# Fitting a helical minibinder to CyaY

A tryptophan lay on the face of a β-sheet, flanked by small hydrophobic and polar residues, with charged side chains around the rim. This was the binding site on our target, the iron-sulfur cluster assembly protein CyaY from Myxococcota.

The target sequence: MERGRFAKLSSKALEHIDDWLGDLEHEDLDVDLAGDVLTLSFSDGGRFIINAHSAAGQIWMAANKDAWHFDYDEATDRWVASKNGDELMATVARTVGARLGQTITP

The starting minibinder, 73 residues long: MVDELERELRRLFREASPEIRRKFRRDVDFILRLLRRLRAAGDGAGAEEEERIVIIFMEGGIEVMREYQRAQR

Computed backbone of the complex, before any changes:
Amino acid sequence: MERGRFAKLSSKALEHIDDWLGDLEHEDLDVDLAGDVLTLSFSDGGRFIINAHSAAGQIWMAANKDAWHFDYDEATDRWVASKNGDELMATVARTVGARLGQTITP
Amino acid sequence: MVDELERELRRLFREASPEIRRKFRRDVDFILRLLRRLRAAGDGAGAEEEERIVIIFMEGGIEVMREYQRAQR
């Protein structure tokens, strides 16, 4: 994928997550998007990091003890981790929901 | 282990071709900011989890840089 196209697609994805989780206005979650780095800060002191890794052409996510490297799937317009098929939005919803103790949907 | 990963990340970046350095500059800068934040925080609550995050990104960055270097040979 071209760097310009990756930058546009990954920026769109990170902005969407920022808007979605920010709109929750959850007292135990702070969402901060700065450049290519989306930081989710929890009131228990934990953080999830989601980063557009331009050299790899992937969105990288670190949450709890796990890591994902998502590739963009042109056919479905989704970001999918090749290791297990996890999709970015569903993964964020699952991990954030588990951390907050409630069900969240993208 | 973090100190060893930092040395390897910096070595790979320093020894890289100009093309690879341009590709990885932002990503390496980000990883090193994570490391700086970890060291500044000390042994407070969440320190172990933060260290794991830094290791994840450093190991990933090292592996991707190594792949680029192998592809150029």
């Amino acid at each position: 994928m071209e760097r310009g196209r990756f930058a546009k697609l990954s920026s769109k994805a990170l902005e969407h997550i920022d808007d979605w989780l920010g709109d929750l206005e959850h007292e135990d979650l702070d969402v901060d998007l700065a450049g290519d780095v989306l930081t989710l800060s929890f009131s228990d002191g934990g953080r999830f990091i989601i980063n557009a890794h331009s050299a790899a052409g992937q969105i990288w996510m670190a949450a709890n003890k796990d890591a994902w490297h998502f590739d963009y799937d042109e056919a479905t317009d989704r970001w999918v981790a090749s290791k297990n098929g996890d999709e970015l939005m569903a993964t964020v919803a699952r991990t954030v929901g588990a951390r907050l103790g409630q069900t969240i949907t993208p | 282990m973090v100190d060893e990963l930092e040395r390897e990340l910096r070595r790979l970046f320093r020894e890289a071709s100009p093309e690879i350095r341009r590709k990885f500059r932002r990503d390496v800068d980000f990883i090193l900011r994570l490391l700086r934040r970890l060291r500044a925080a000390g042994d407070g609550a969440g320190a172990e989890e933060e260290e794991r995050i830094v290791i994840i990104f450093m190991e990933g960055g090292i592996e991707v840089m190594r792949e680029y270097q192998r592809a150029q040979r």

Structures and outcomes alike were computed, so each verdict came from a predicted interface and none from an experiment.

The binder laid its second and third helices across the site. Its F30, I53 and F57 covered the sheet, with F57 and V64 meeting that tryptophan, the target's W60. Each trial edited the best design so far, which I'll call the template.

## The arginines at the rim

Trial 1 paired K23Q with Y68F. The binder's K23 had a backbone hydrogen bond to target R3, despite their like charges, and its Y68 hydrogen-bonded to the backbone of target A55. The pair scored below the template. Q23 only grazed the target, while F68 rested on A55 without the hydrogen bond. Either lost bond could have mattered.

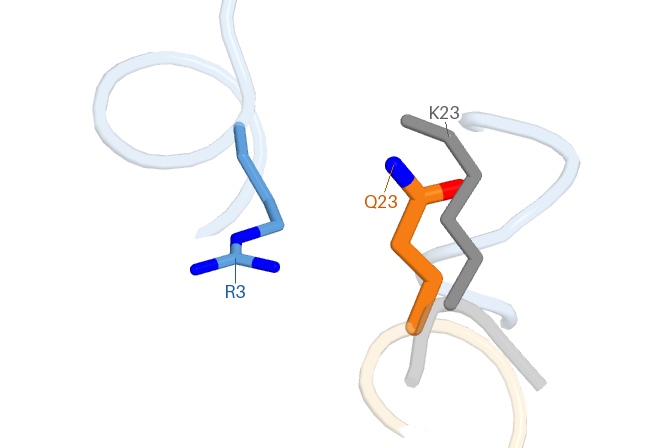
K23Q beside target R3, with the old side chain in gray, the new in orange and the target in blue. Each close-up shows one of several predicted models, with close polar atoms joined by dashes; the discussion ignores those that don't recur across predictions.

Trial 2 reversed the charge next to target R3, using K23E alone. Computed binding went down sharply, and the binder could no longer be placed reliably. An acid beside an arginine sounds attractive, and there were no trustworthy contacts to explain the result.

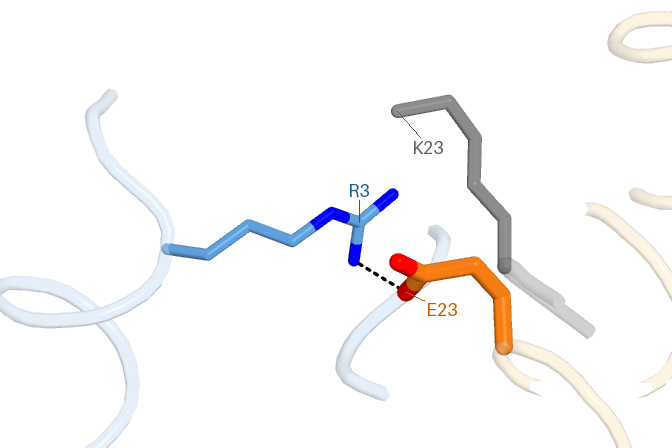
K23E beside target R3.

In trial 3, E49F replaced the binder glutamate that formed a salt bridge with target R99. It was predicted to impair binding severely, leaving the complex uncertain. Perhaps a bulky, uncharged ring suited this polar edge poorly.

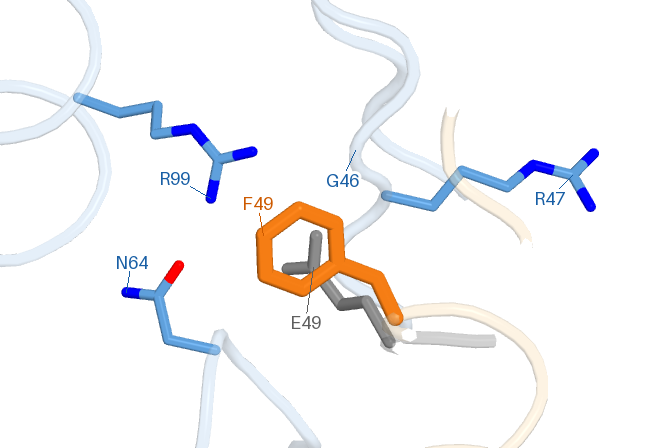
E49F among target G46, R47, N64 and R99.

## The sheet and its borders

Trial 4 combined K23Q, next to target R3, with F30L, where the binder's ring lay on target V37 and N51. The design scored far below the template. No dependable arrangement emerged, and I can't divide the loss between the edits.

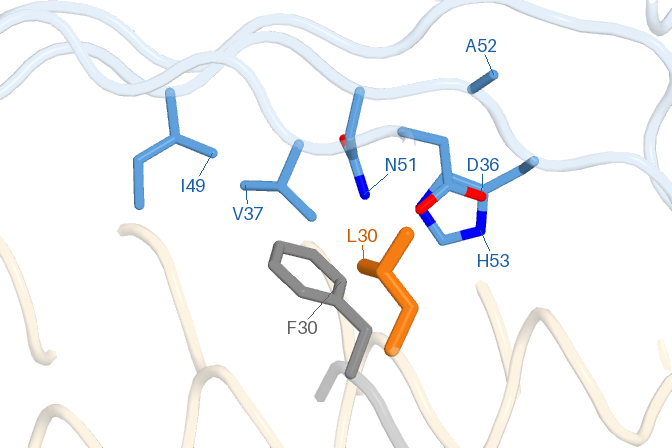
F30L with nearby target residues, including V37, I49 and N51.

Trial 5 joined F30L to I53V, shortening a binder isoleucine that touched target R47, I49 and A62. Computed binding fell steeply, and the docking became doubtful. Trimming two central side chains may have left too little surface against the sheet.

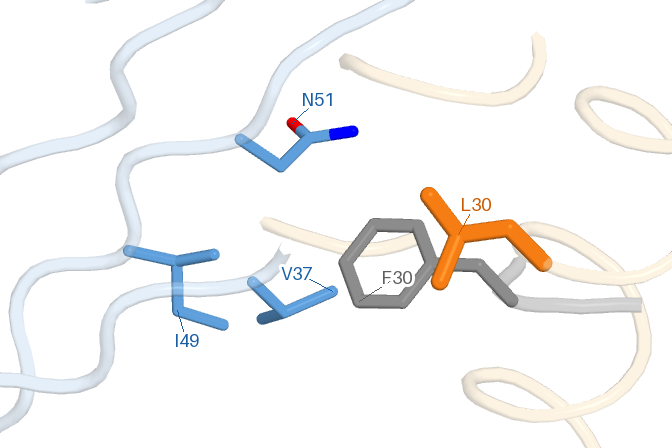
F30L over target V37, I49 and N51.

Trial 6 added a carbon at two positions, with D27E and V64I. The binder's D27 hydrogen-bonded to target H53, S54 and the A55 backbone, while its V64 sat against target A56 and W60. Together the edits were predicted to impair binding greatly. The binder found no settled position, so even conservative changes could be costly, possibly because space was tight.

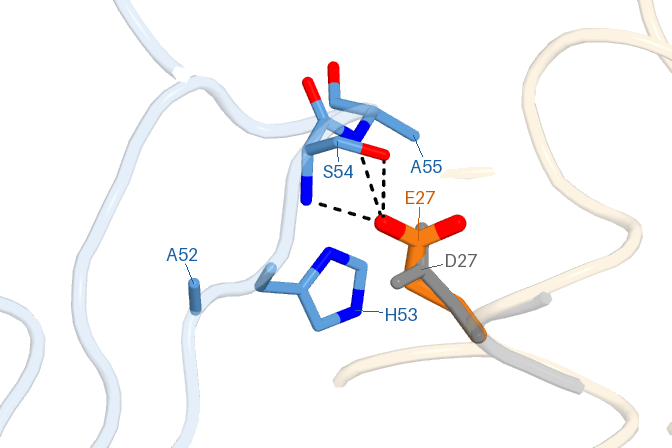
D27E beside target A52, H53, S54 and A55.

In trial 7, K23F put a ring beside target R3, and F30V removed the ring from target V37 and N51. This scored far below the template, with no reliable complex. Valine may have been too short to cover the sheet, though K23F could also have contributed.

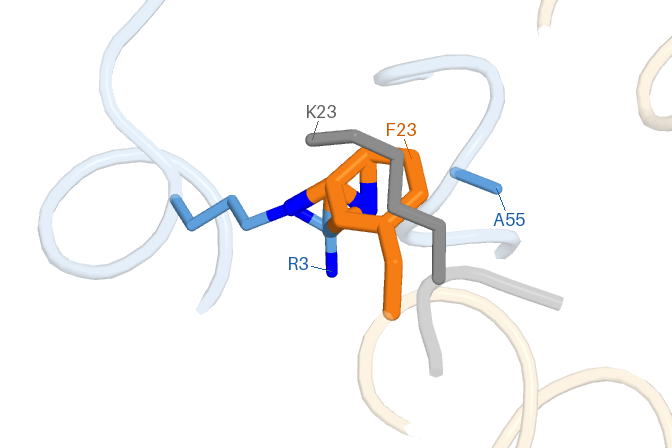
K23F near target R3 and A55.

Trial 8 brought F57M and Y68E. The binder's F57 spanned target I49, N51, W60 and A62, and its Y68 held the backbone of target A55. Computed binding dropped a long way, and the placement was unresolved. Giving up both aromatic rings plausibly removed too much packing.

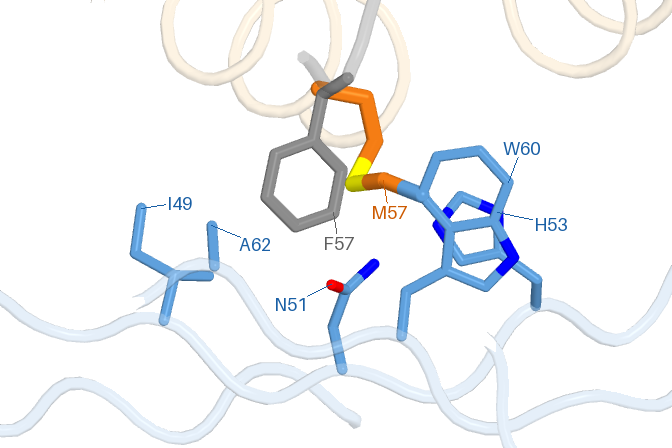
F57M among target I49, N51, H53, W60 and A62.

Trial 9, E49D, shortened the binder's partner for target R99. Computed binding was essentially unchanged, and the template stayed. D49 only brushed target G46 and R99, which suggested that the salt bridge was dispensable, and that phenylalanine's trouble had been its bulk or lack of charge.

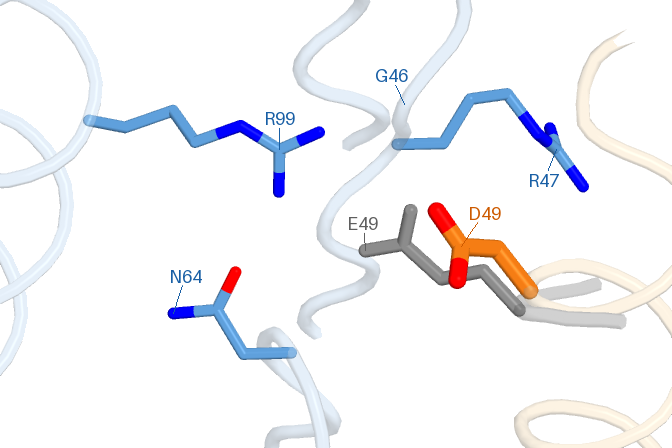
E49D among target G46, R47, N64 and R99.

Trial 10 put F30L and Y68E together, changing the rings that met target V37 and N51 at one position and A55 at the other. It scored below the template. L30 kept both neighbours, whereas E68 made no lasting contact. That pointed toward the missing tyrosine, without clearing the leucine.

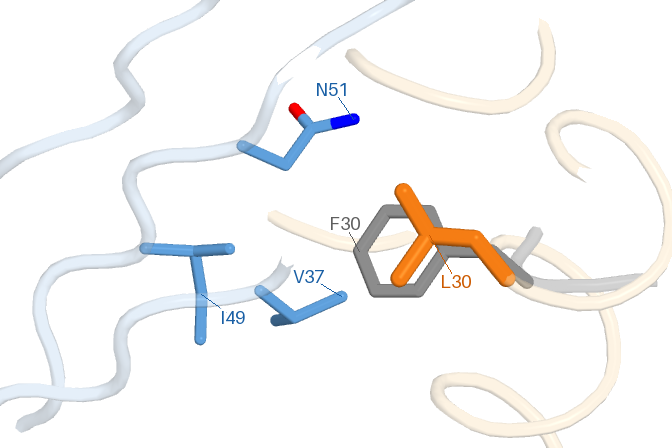
F30L facing target V37, I49 and N51.

In trial 11, F30H made the ring over target V37 more polar, and R37L removed a binder arginine that lay against the like-charged target R47. The pair was predicted to impair binding heavily. With no credible complex to inspect, I can only suggest that lost packing outweighed any relief of repulsion.

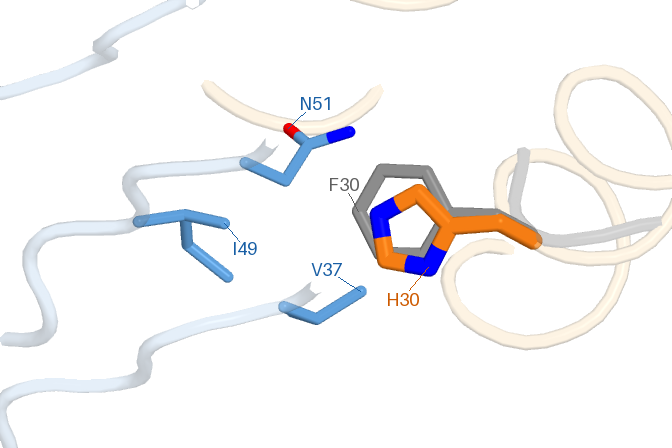
F30H over target V37, I49 and N51.

## Along the third helix, facing W60 and K65

Trial 12 was G61V, at a binder glycine that just skimmed target H53 and W60. Computed binding plunged, and the binder's position became unclear. Glycine probably allowed a close approach that branched valine obstructed.

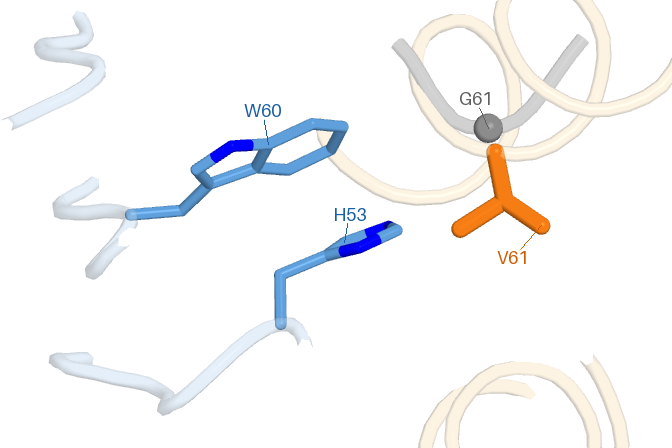
G61V beside target H53 and W60.

Trial 13 was R52F, at a binder arginine that leaned on target K65. It scored above the template and was carried forward. F52 lay against target K65 and D66, and the binder's E48 gained a salt bridge to K65, although its F57 lost contact with target A62. The ring likely supplied packing without putting a positive charge beside the lysine.

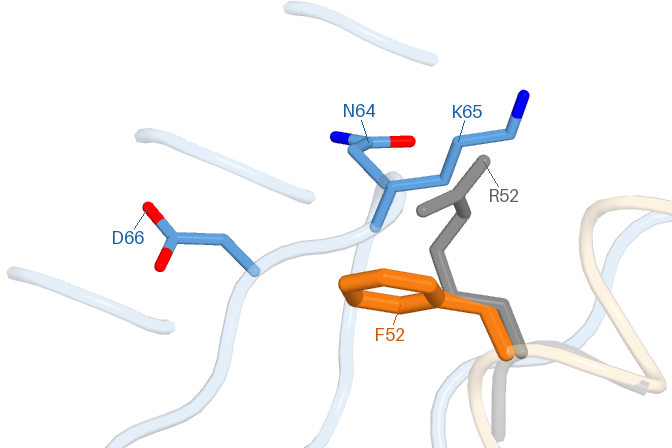
R52F beside target N64, K65 and D66.

Trial 14 added G60M to this new template, at a binder glycine in faint contact with target W60. The design scored far lower and had no convincing placement. As at position 61, a larger side chain may have disturbed the helix's approach.

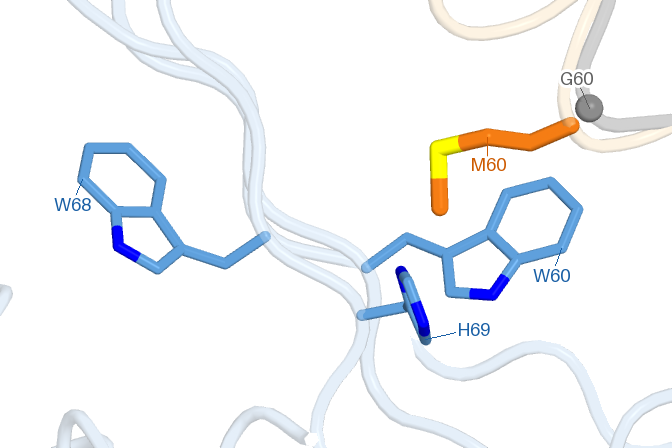
G60M near target W60, W68 and H69.

Trial 15 tried G60Y at that same glycine, along with I56Y, where the binder touched target A67. Computed binding went down a great deal. Yet Y56 touched target A62 and A67 and hydrogen-bonded to the W68 backbone, while Y60 bonded to target Q58 and lay against W60 and H69. These added contacts didn't explain the loss, though bulk at binder position 60 was again a suspect.

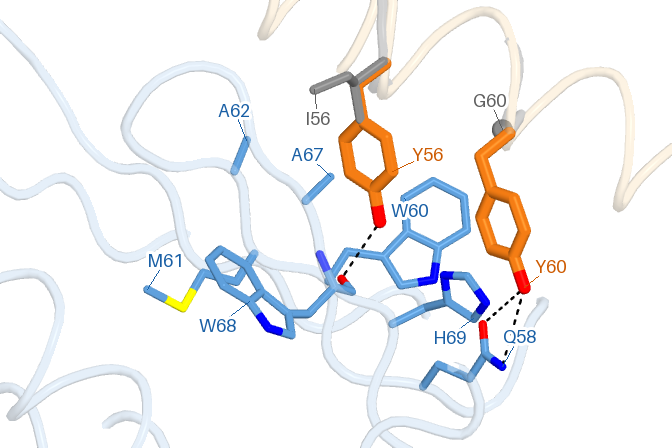
I56Y and G60Y with target residues including Q58, W60, A67, W68 and H69.

## Along the second helix, facing H53 and R3

Trial 16 combined R25S and D27Q. The binder's R25 had no regular partner on the target, while its D27 touched target H53 and hydrogen-bonded to S54 and the A55 backbone. The pair was predicted to improve binding greatly, and both edits entered the template. Q27 stayed against H53 but now bonded to target N51, and the binder's F52 also reached target A67. Glutamine's amide can donate a hydrogen bond, unlike the charged glutamate tried earlier, which may explain its fit. S25 still had no steady contact, but an indirect contribution remained possible.

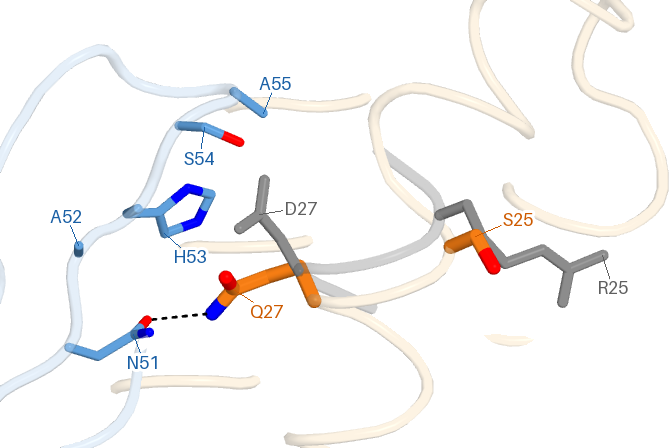
D27Q and R25S, with target N51 through A55.

Trial 17 revisited K23E, now with A41M. The binder's K23 still sat near the like charge of target R3, and its A41 had no consistent target contact. Computed binding went up, and both edits were kept. E23 formed a salt bridge with R3, M41 found no stable partner, and the binder's I53 picked up contact with target R47. Charge pairing was the likely reason, but K23E alone had scored far below the starting design. Its effect apparently depended on the intervening edits, on M41, or on both.

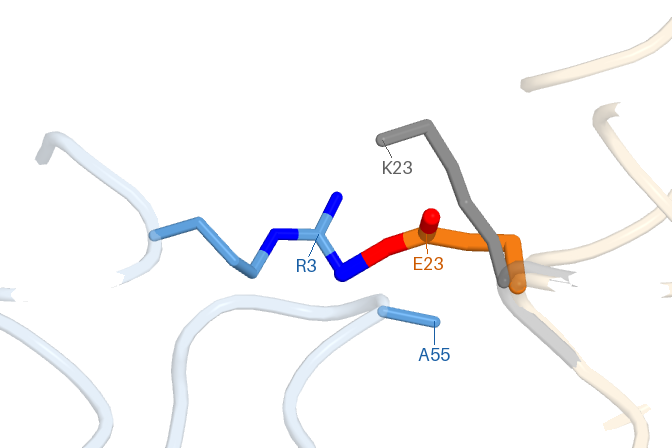
K23E near target R3 and A55.

## The whole interface

That design was the best overall. It carried K23E, R25S, D27Q, A41M and R52F, had a confidently predicted interface, and scored far above the start.

Its sequence: MVDELERELRRLFREASPEIRREFSRQVDFILRLLRRLRAMGDGAGAEEEEFIVIIFMEGGIEVMREYQRAQR

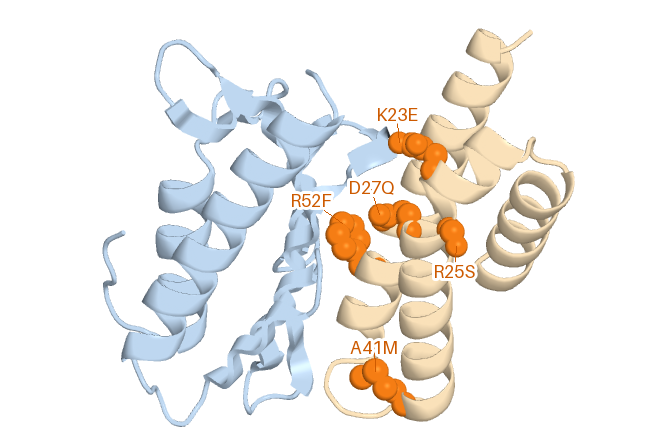
The final complex, with the target in pale blue, the binder in pale orange and side chains that differ from the start as orange spheres.

So what did this target want? The predictions favored a hydrophobic centre, with binder F30, I53 and F57 over the sheet, V64 against target W60, and Y68 bonded to the backbone of target A55. Those positions were only edited in pairs, so their individual shares remained uncertain.

Around that centre, the predictions favored an aromatic ring at binder position 52 against target K65, and a neutral amide at 27 reaching target N51. Binder acids at 48, 49 and 50 met target K65, R99 and R47, and binder R26 paired with target D36. An acid at 23, facing target R3, was favored only in the later design.

They disfavored bulk at binder G60 and G61, a phenylalanine at 49, and combinations that shrank the central rings or made them polar. Extra contacts alone were no guarantee of better predicted binding.